Side-chain substitutions in a minibinder against a GAF domain-containing protein

The target was a GAF domain-containing protein, modelled with this sequence: MAHGENFQVKKGTIPSDAEKFVLYENVALALGGMLAGESDPIVIMSTIVAALHQSMPHYFWTGFYRVIDEELVVGPYQGTPACLRIAKGRGVCGTAWAENKIIRVDDVHSFPGHIACDARSASEIVVPWHDRVGHVTAVLDVDSSLLAAFTEIDESFLSALSAKLPIG

The starting design was a 73-residue minibinder: MSPKEKIRKDLDEMKQIVTTGLFAVRLFKGKTQQYVKESGGDPDLKEIVEKLKEIIKKLAEILAIIREMLKLV

Predicted complex (target, then binder):
């Protein structure tokens, strides 16, 4: 993999599902190679965040919230500074953790209890991440500044990623 | 819900399952290609990469069939 030059993309647009499919295929191939044999959570999470954030035009903020002492703690991430800690059951991230489910939100202002860490966030997808025995150890949080930016193709890709690249 | 609506829901679920699987195989192919490099070109690992390419092609064909069925509902 070149020094990240293959991941530079112009931000602020929603790719079509066909365009997303091609972009995600390239990310999948790259992450599979780069993370082969890796087990360090910081290496895995940082590489996933960088690959996704730099490849996808609709990703405004991309980051993990790790489960530490019964709360979600930010890091690693790319994008503007975010909420540092989120309680279980609070916001989209806390709900995804509590329910152990992917939550896809077309308009964050319509989500009950949404936590507005950045006013530019308009849509969001949150994916729980598990260790090798199935416990939730983090959530991946992706925000877009565009409404309804995430579709079934995003969900399918992130599901495959979380299933194949456990954290812990 | 009408029969066509019920079938559309089932077909959408099938599409998502196949799409997720296709991305997972792509991840595995990337991993296997890295191990081919690390092993100095192990012929058994190279054959596995070729089989993974074939699986990806077949999954893409299955997805195309599902998309055709979705046009009917």
């Amino acid at each position: 993999m070149a020094h990240g030059e293959n991941f530079q993309v112009k931000k602020g647009t929603i790719p079509s599902d066909a365009e997303k499919f091609v972009l995600y295929e390239n990310v999948a191939l790259a992450l599979g190679g780069m993370l082969a044999g890796e087990s360090d959570p910081i290496v895995i999470m940082s590489t996933i965040v960088a690959a996704l954030h730099q490849s996808m035009p609709h990703y405004f903020w991309t980051g993990f919230y790790r489960v530490i002492d019964e709360e979600l703690v930010v890091g690693p991430y790319q994008g503007t500074p975010a909420c540092l800690r989120i309680a279980k059951g609070r916001g989209v991230c806390g709900t995804a953790w509590a329910e152990n489910k992917i939550i896809r939100v077309d308009d964050v202002h319509s989500f009950p209890g949404h936590i507005a860490c950045d006013a530019r966030s308009a849509s969001e997808i949150v994916v729980p991440w598990h260790d090798r025995v199935g416990h939730v150890t983090a959530v991946l949080d992706v925000d877009s500044s565009l409404l309804a930016a995430f579709t079934e193709i995003d969900e399918s890709f992130l599901s495959a990623l979380s299933a194949k690249l456990p954290i812990g | 819900m009408s029969p066509k609506e019920k079938i559309r829901k089932d077909l959408d679920e099938m599409k998502q399952i196949v799409t997720t699987g296709l991305f997972a195989v792509r991840l595995f192919k990337g991993k296997t290609q890295q191990y081919v490099k690390e092993s100095g070109g192990d012929p058994d690992l190279k054959e596995i990469v070729e089989k993974l390419k074939e699986i990806i092609k077949k999954l893409a064909e299955i997805l195309a069939i599902i998309r055709e069925m979705l046009k009917l509902v």

Structures and changes in binding alike were predicted by computer, not measured at the bench.

(1) The first swap, K31E, replaced a lysine in the binder's first helix that lay against target G32 and A36 and shared a backbone hydrogen bond with G32. Predicted affinity for the K31E variant went up, and it became the parent, the design on which further swaps were made. The glutamate kept those contacts and added a salt bridge to target K164. Offering that lysine an opposite charge probably explained the gain, which came despite some lost contacts at binder T20, A24 and L27.

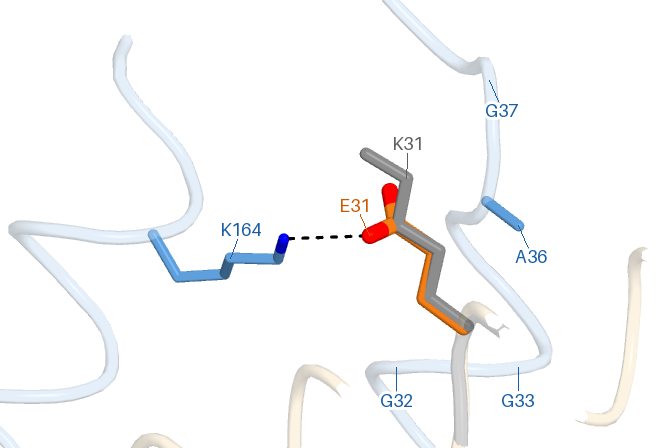
K31E beside target G32, A36 and K164, with the old side chain in gray, the new one in orange and target residues in blue. Throughout, dashed lines are the polar contacts of just the one model drawn; the text follows the consensus of the predictions, so the two can differ.

(2) F28E+E31N changed the binder's bridging glutamate and a nearby phenylalanine that only grazed target K164. As modelled, the pair was a non-event for binding, and the parent was retained. Binder N31 lost the salt bridge to target K164, but binder E28 formed one in its place. The acid may therefore have served from either position, although other contacts also shifted and neither swap was tested alone.

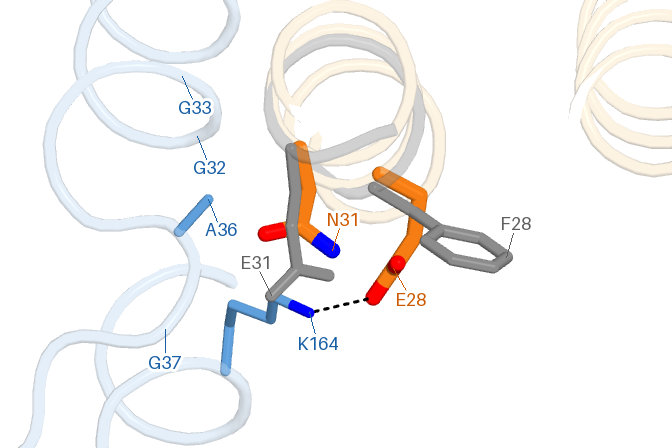
F28E+E31N with target G32, A36 and K164.

(3) R26E reversed the charge of a first-helix arginine that rested on target E25 and formed a salt bridge with it. So edited, the binder was expected to hold the target about as strongly, and the swap was not kept. The new glutamate sat close to the like charge of target E25, with which binder F23 lost contact. Tolerance of this reversal suggested that the bridge contributed little, as is common for ion pairs open to water.

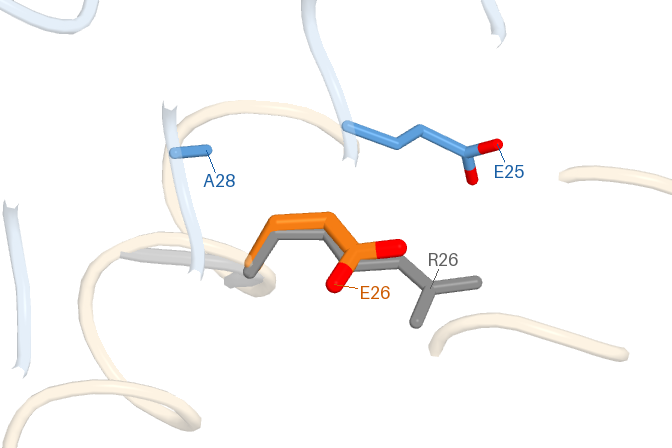
R26E with target E25 and A28.

(4) L27M+Y35E altered two first-helix residues. Binder L27 had nestled against target A28, A160, L161 and K164, while binder Y35 had touched target A36 and hydrogen-bonded to the backbone of G37. The computed effect was unfavorable for binding, and the parent stood. Methionine reached the same partners as leucine, whereas binder E35 made no lasting contact. Loss of the tyrosine's hold on the target loop was the likelier cause, though a cost from the more flexible methionine could not be excluded.

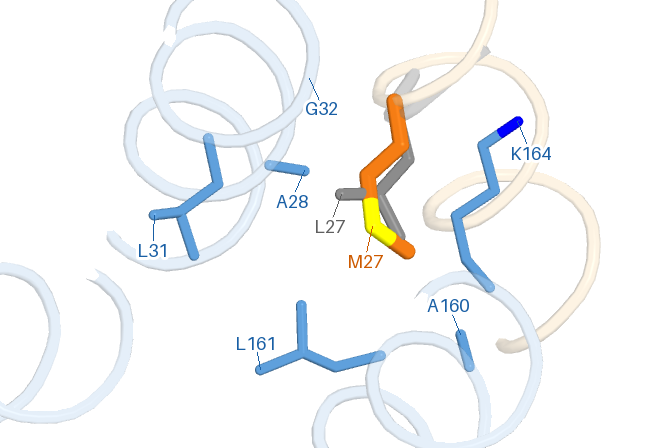
L27M among target A28, A160, L161 and K164.

(5) F23R placed an arginine in the first helix where a phenylalanine had been surrounded by target F21, Y24, E25, I153, S156 and F157. Predicted affinity for this variant fell sharply, and it was set aside. The binder could no longer be placed reliably on the target, so no new contacts could be assigned. This largely nonpolar patch presumably suited an aromatic ring and could not repay the cost of stripping water from a charged group.

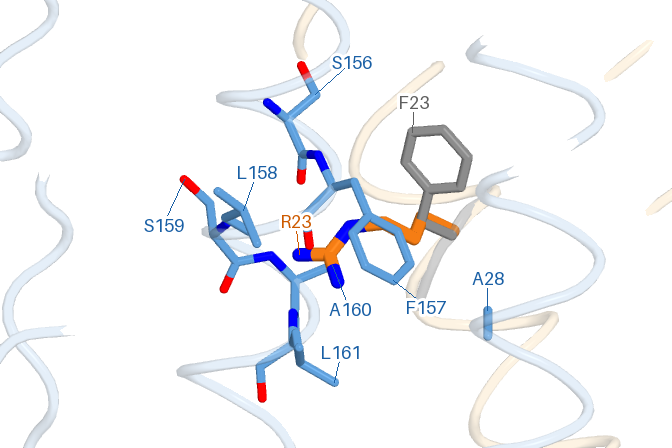
F23R laid onto the parent's pose, near target S156, F157, A160 and L161.

(6) F23R+L27Y combined the same replacement of the binder's phenylalanine with a tyrosine in place of the leucine that touched target A28, A160, L161 and K164. By prediction, the pair was a heavy loss for binding, and the parent was unchanged. Again no trustworthy arrangement of the complex emerged. A ring one helical turn away did not rescue the arginine, and because F23R was so damaging alone, little could be learned about L27Y itself.

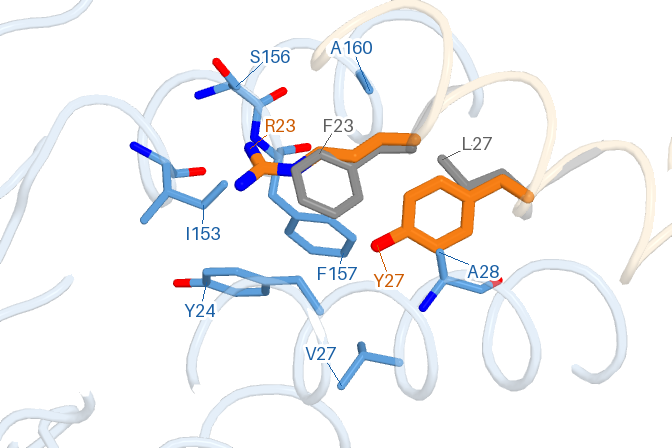
F23R+L27Y laid onto the parent's pose, with target Y24, A28, I153 and F157.

(7) Q33L+I56W changed a first-helix glutamine that brushed target L29 and a second-helix isoleucine with no persistent target contact. With these swaps the binder was expected to bind more strongly, and it became the new parent. Binder L33 still only skimmed target L29, but binder W56 reached target F21 and E25, hydrogen-bonding to the latter. Binder R26 also gained contact with target L29. The tryptophan's broad ring and NH donor offered the most plausible explanation, although the two swaps were not separated.

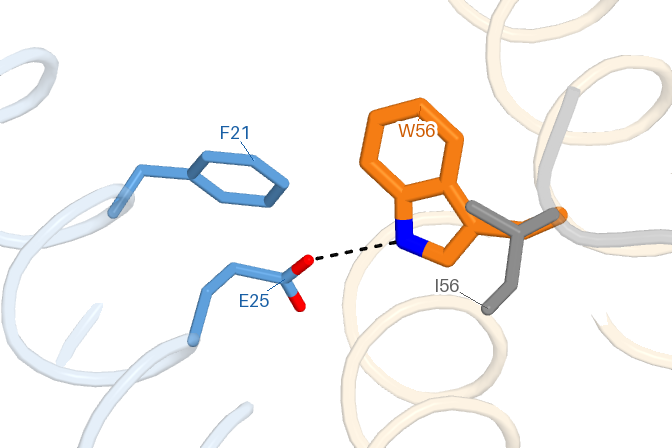
I56W with target F21 and E25.

(8) G30S+E31K replaced a first-helix glycine lying just within reach of target L29, G32 and G33, together with the glutamate that paired with target K164. The modelled effect was strongly unfavorable for binding, and neither swap was carried forward. The variant's position on the target was too uncertain for contacts to be read. Restoring lysine presumably forfeited the salt bridge, but the starting design had docked with that lysine, so crowding by the serine may have added to the damage.

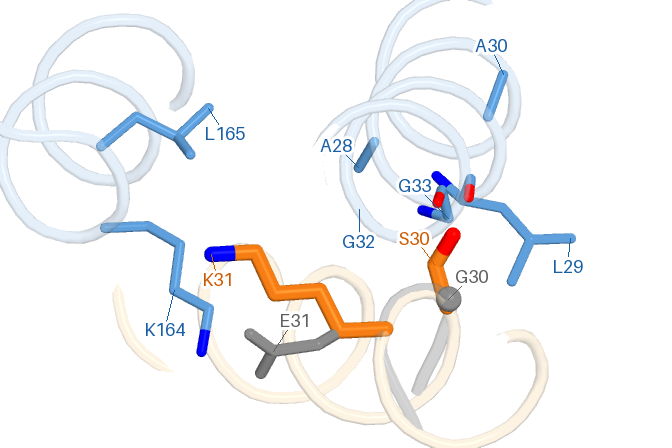
G30S+E31K laid onto the parent's pose, with target L29, G32, G33 and K164.

(9) G30Q+W56K enlarged the same lightly contacting glycine and replaced the tryptophan that leaned on target F21 and E25. Predicted affinity for the variant went down, so the parent remained. Binder Q30 pressed against target L29 and G32, while binder R26 and K29 lost their contact with the former and binder E31 its packing with the latter. Binder K56 formed a salt bridge to target E25 but did not cover F21. Displaced neighbors, lost ring packing or both could have been responsible.

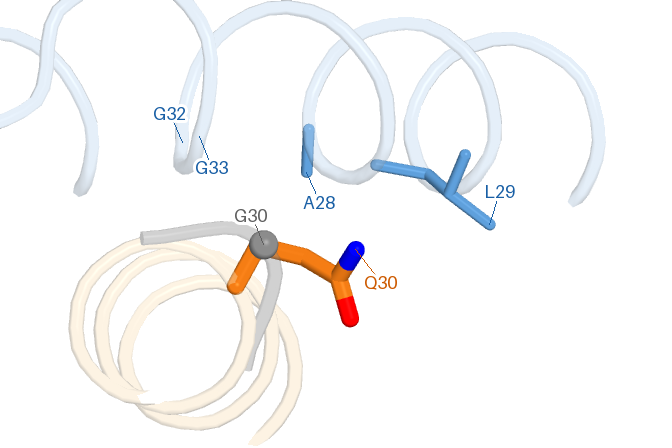
G30Q with target A28, L29, G32 and G33.

(10) R26F+W56F put phenylalanines in place of the arginine that spanned target E25, A28 and L29 and the tryptophan that met target F21 and E25. On the computed evidence, this was a loss for binding, and it was not adopted. Binder F26 touched only target E25, which binder F56 scarcely reached and binder F23 no longer contacted. Since position 26 had tolerated charge reversal, the smaller ring at 56, unable to donate a hydrogen bond, was the more probable cause.

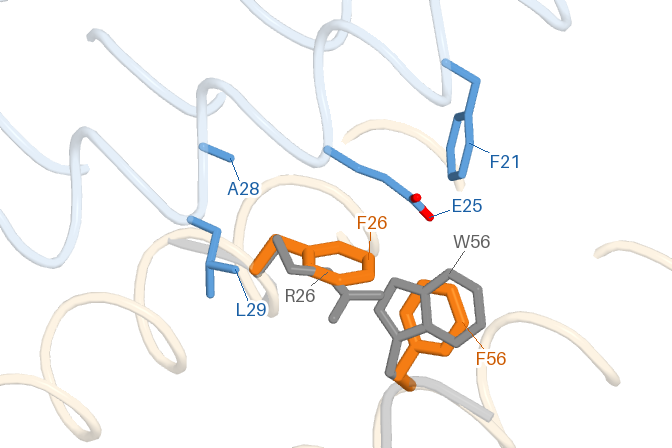
R26F+W56F with target F21, E25, A28 and L29.

(11) R8K+R26Q exchanged two first-helix arginines, the first without a regular target partner and the second salt-bridged to target E25. Edited in this way, the binder was predicted to bind about as strongly, and the parent was kept. Binder K8 stayed out of the interface, while binder Q26 lay against target E25 and hydrogen-bonded to it. A neutral polar side chain thus appeared an adequate substitute for the charged one.

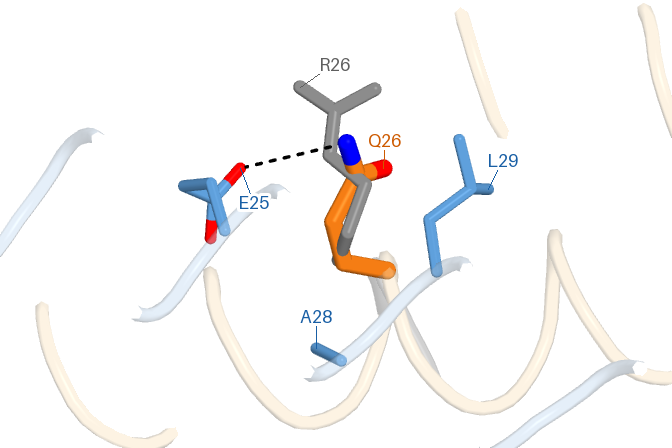
R26Q with target E25, A28 and L29.

(12) R26K substituted lysine for the binder arginine that ran along target E25, A28 and L29. The predicted effect was neutral for binding, leaving the parent in place. Lysine reproduced both the packing and the salt bridge to target E25, consistent with its similarly long, positively charged side chain.

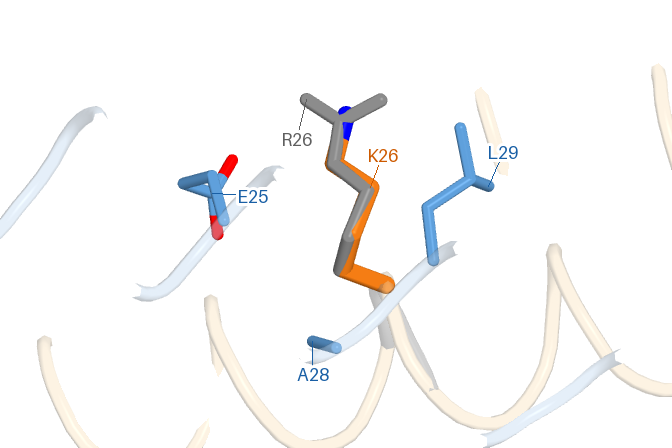
R26K with target E25, A28 and L29.

(13) R26Q+L63R again removed the arginine paired with target E25, this time alongside a second-helix leucine that made no stable contact. Predicted affinity for the variant stayed about the same, and it was not taken further. Binder Q26 rested on target E25, A28 and L29, and binder R63 only grazed target I153. The bridge again seemed dispensable, and position 63 was probably too peripheral to matter much.

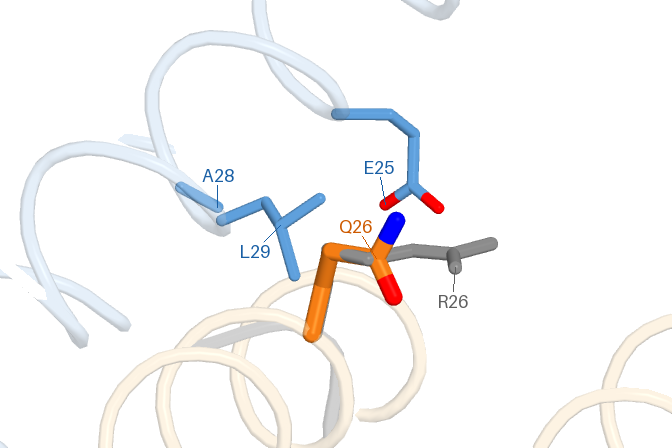
R26Q beside target E25, A28 and L29.

(14) A24W introduced a large ring at a first-helix alanine that made only glancing contact with target A160. As computed, the swap made no real difference to binding, and the parent stood. Binder W24 settled against target A160 and K164, and binder F28 also gained contact with that lysine. There was evidently room for the ring, but the contacts did not explain why the added packing brought no benefit.

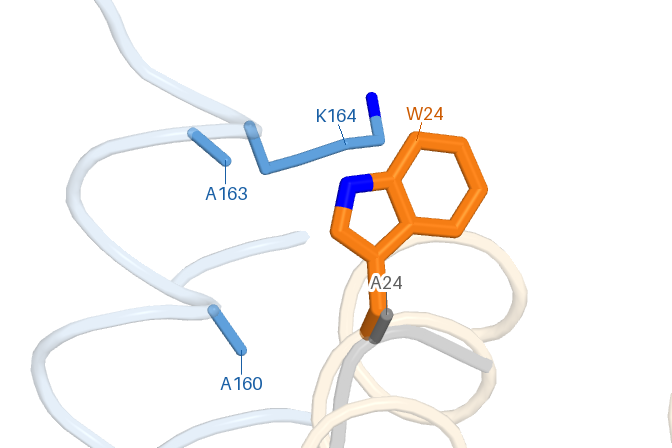
A24W with target A160, A163 and K164.

(15) F23I+R26Q replaced the phenylalanine seated among target F21, Y24, E25, I153, S156 and F157, along with the arginine bridged to target E25. With these swaps the binder was expected to bind less strongly, and they were dropped. Binder I23 kept target F157 but otherwise shifted to A28, A160 and L161, while binder Q26 hydrogen-bonded to the backbone of target E25. Binder T20 lost its hold on target S156, and new polar contacts from binder K15 and Q16 did not make up the difference. As R26Q had been tolerated in other pairings, the loss probably arose because the smaller, branched isoleucine could not fill the ring's place.

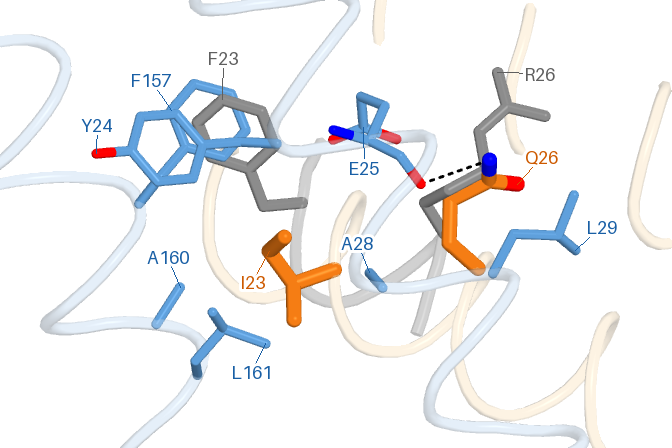
F23I+R26Q with target Y24, E25, A28, F157 and L161.

(16) E31Y+Q34V changed the binder glutamate that bridged to target K164 and a first-helix glutamine lying over target G33 and A36. The computed effect was strongly unfavorable for binding, and the parent was retained. Binder Y31 still touched target G32 and A36, and binder V34 kept the glutamine's partners, but the salt bridge was gone and binder L27 lost contact with target A160. Leaving target K164 without an acidic partner was a plausible cause, in line with steps 1, 2 and 8, although valine's poor fit to helices may also have contributed.

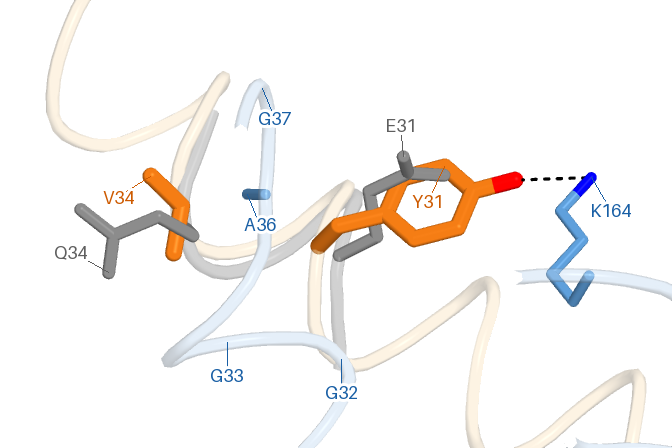
E31Y+Q34V with target G32, G33, A36 and K164.

The best design overall came from step 7 and carried K31E+Q33L+I56W. It was predicted to bind far better than the starting design, and its interface was modelled with confidence.

Its sequence was: MSPKEKIRKDLDEMKQIVTTGLFAVRLFKGETLQYVKESGGDPDLKEIVEKLKEIWKKLAEILAIIREMLKLV

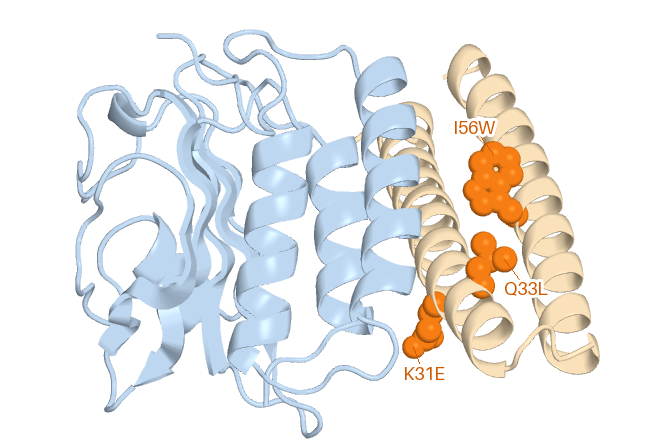
The whole final complex, with the target in pale blue, the binder in pale orange and the side chains changed by K31E+Q33L+I56W as orange spheres.

Taken together, the predictions favored a binder whose first helix carried most of the interface, with F23 set into the largely nonpolar patch around target F21, Y24, I153 and F157, and L27 alongside it against target A28 and L161. They favored an acid within reach of target K164, supplied by binder E31 or apparently by a glutamate at 28. On the evidence of paired swaps, they also favored tyrosine at binder position 35, against the target loop at A36 and G37, and tryptophan at 56, where a large ring could both cover target F21 and donate a hydrogen bond to E25.

Binder position 26 accepted long polar side chains of either charge or none, and position 24 accepted a bulky ring, without predicted gain. The changes to avoid were a positive charge or a smaller branched side chain at binder position 23 and removal of the acid facing target K164. Glutamate at 35, lysine or phenylalanine at 56, and serine or glutamine in place of binder G30 also appeared only in variants with weaker predicted binding, though each was accompanied by a second swap.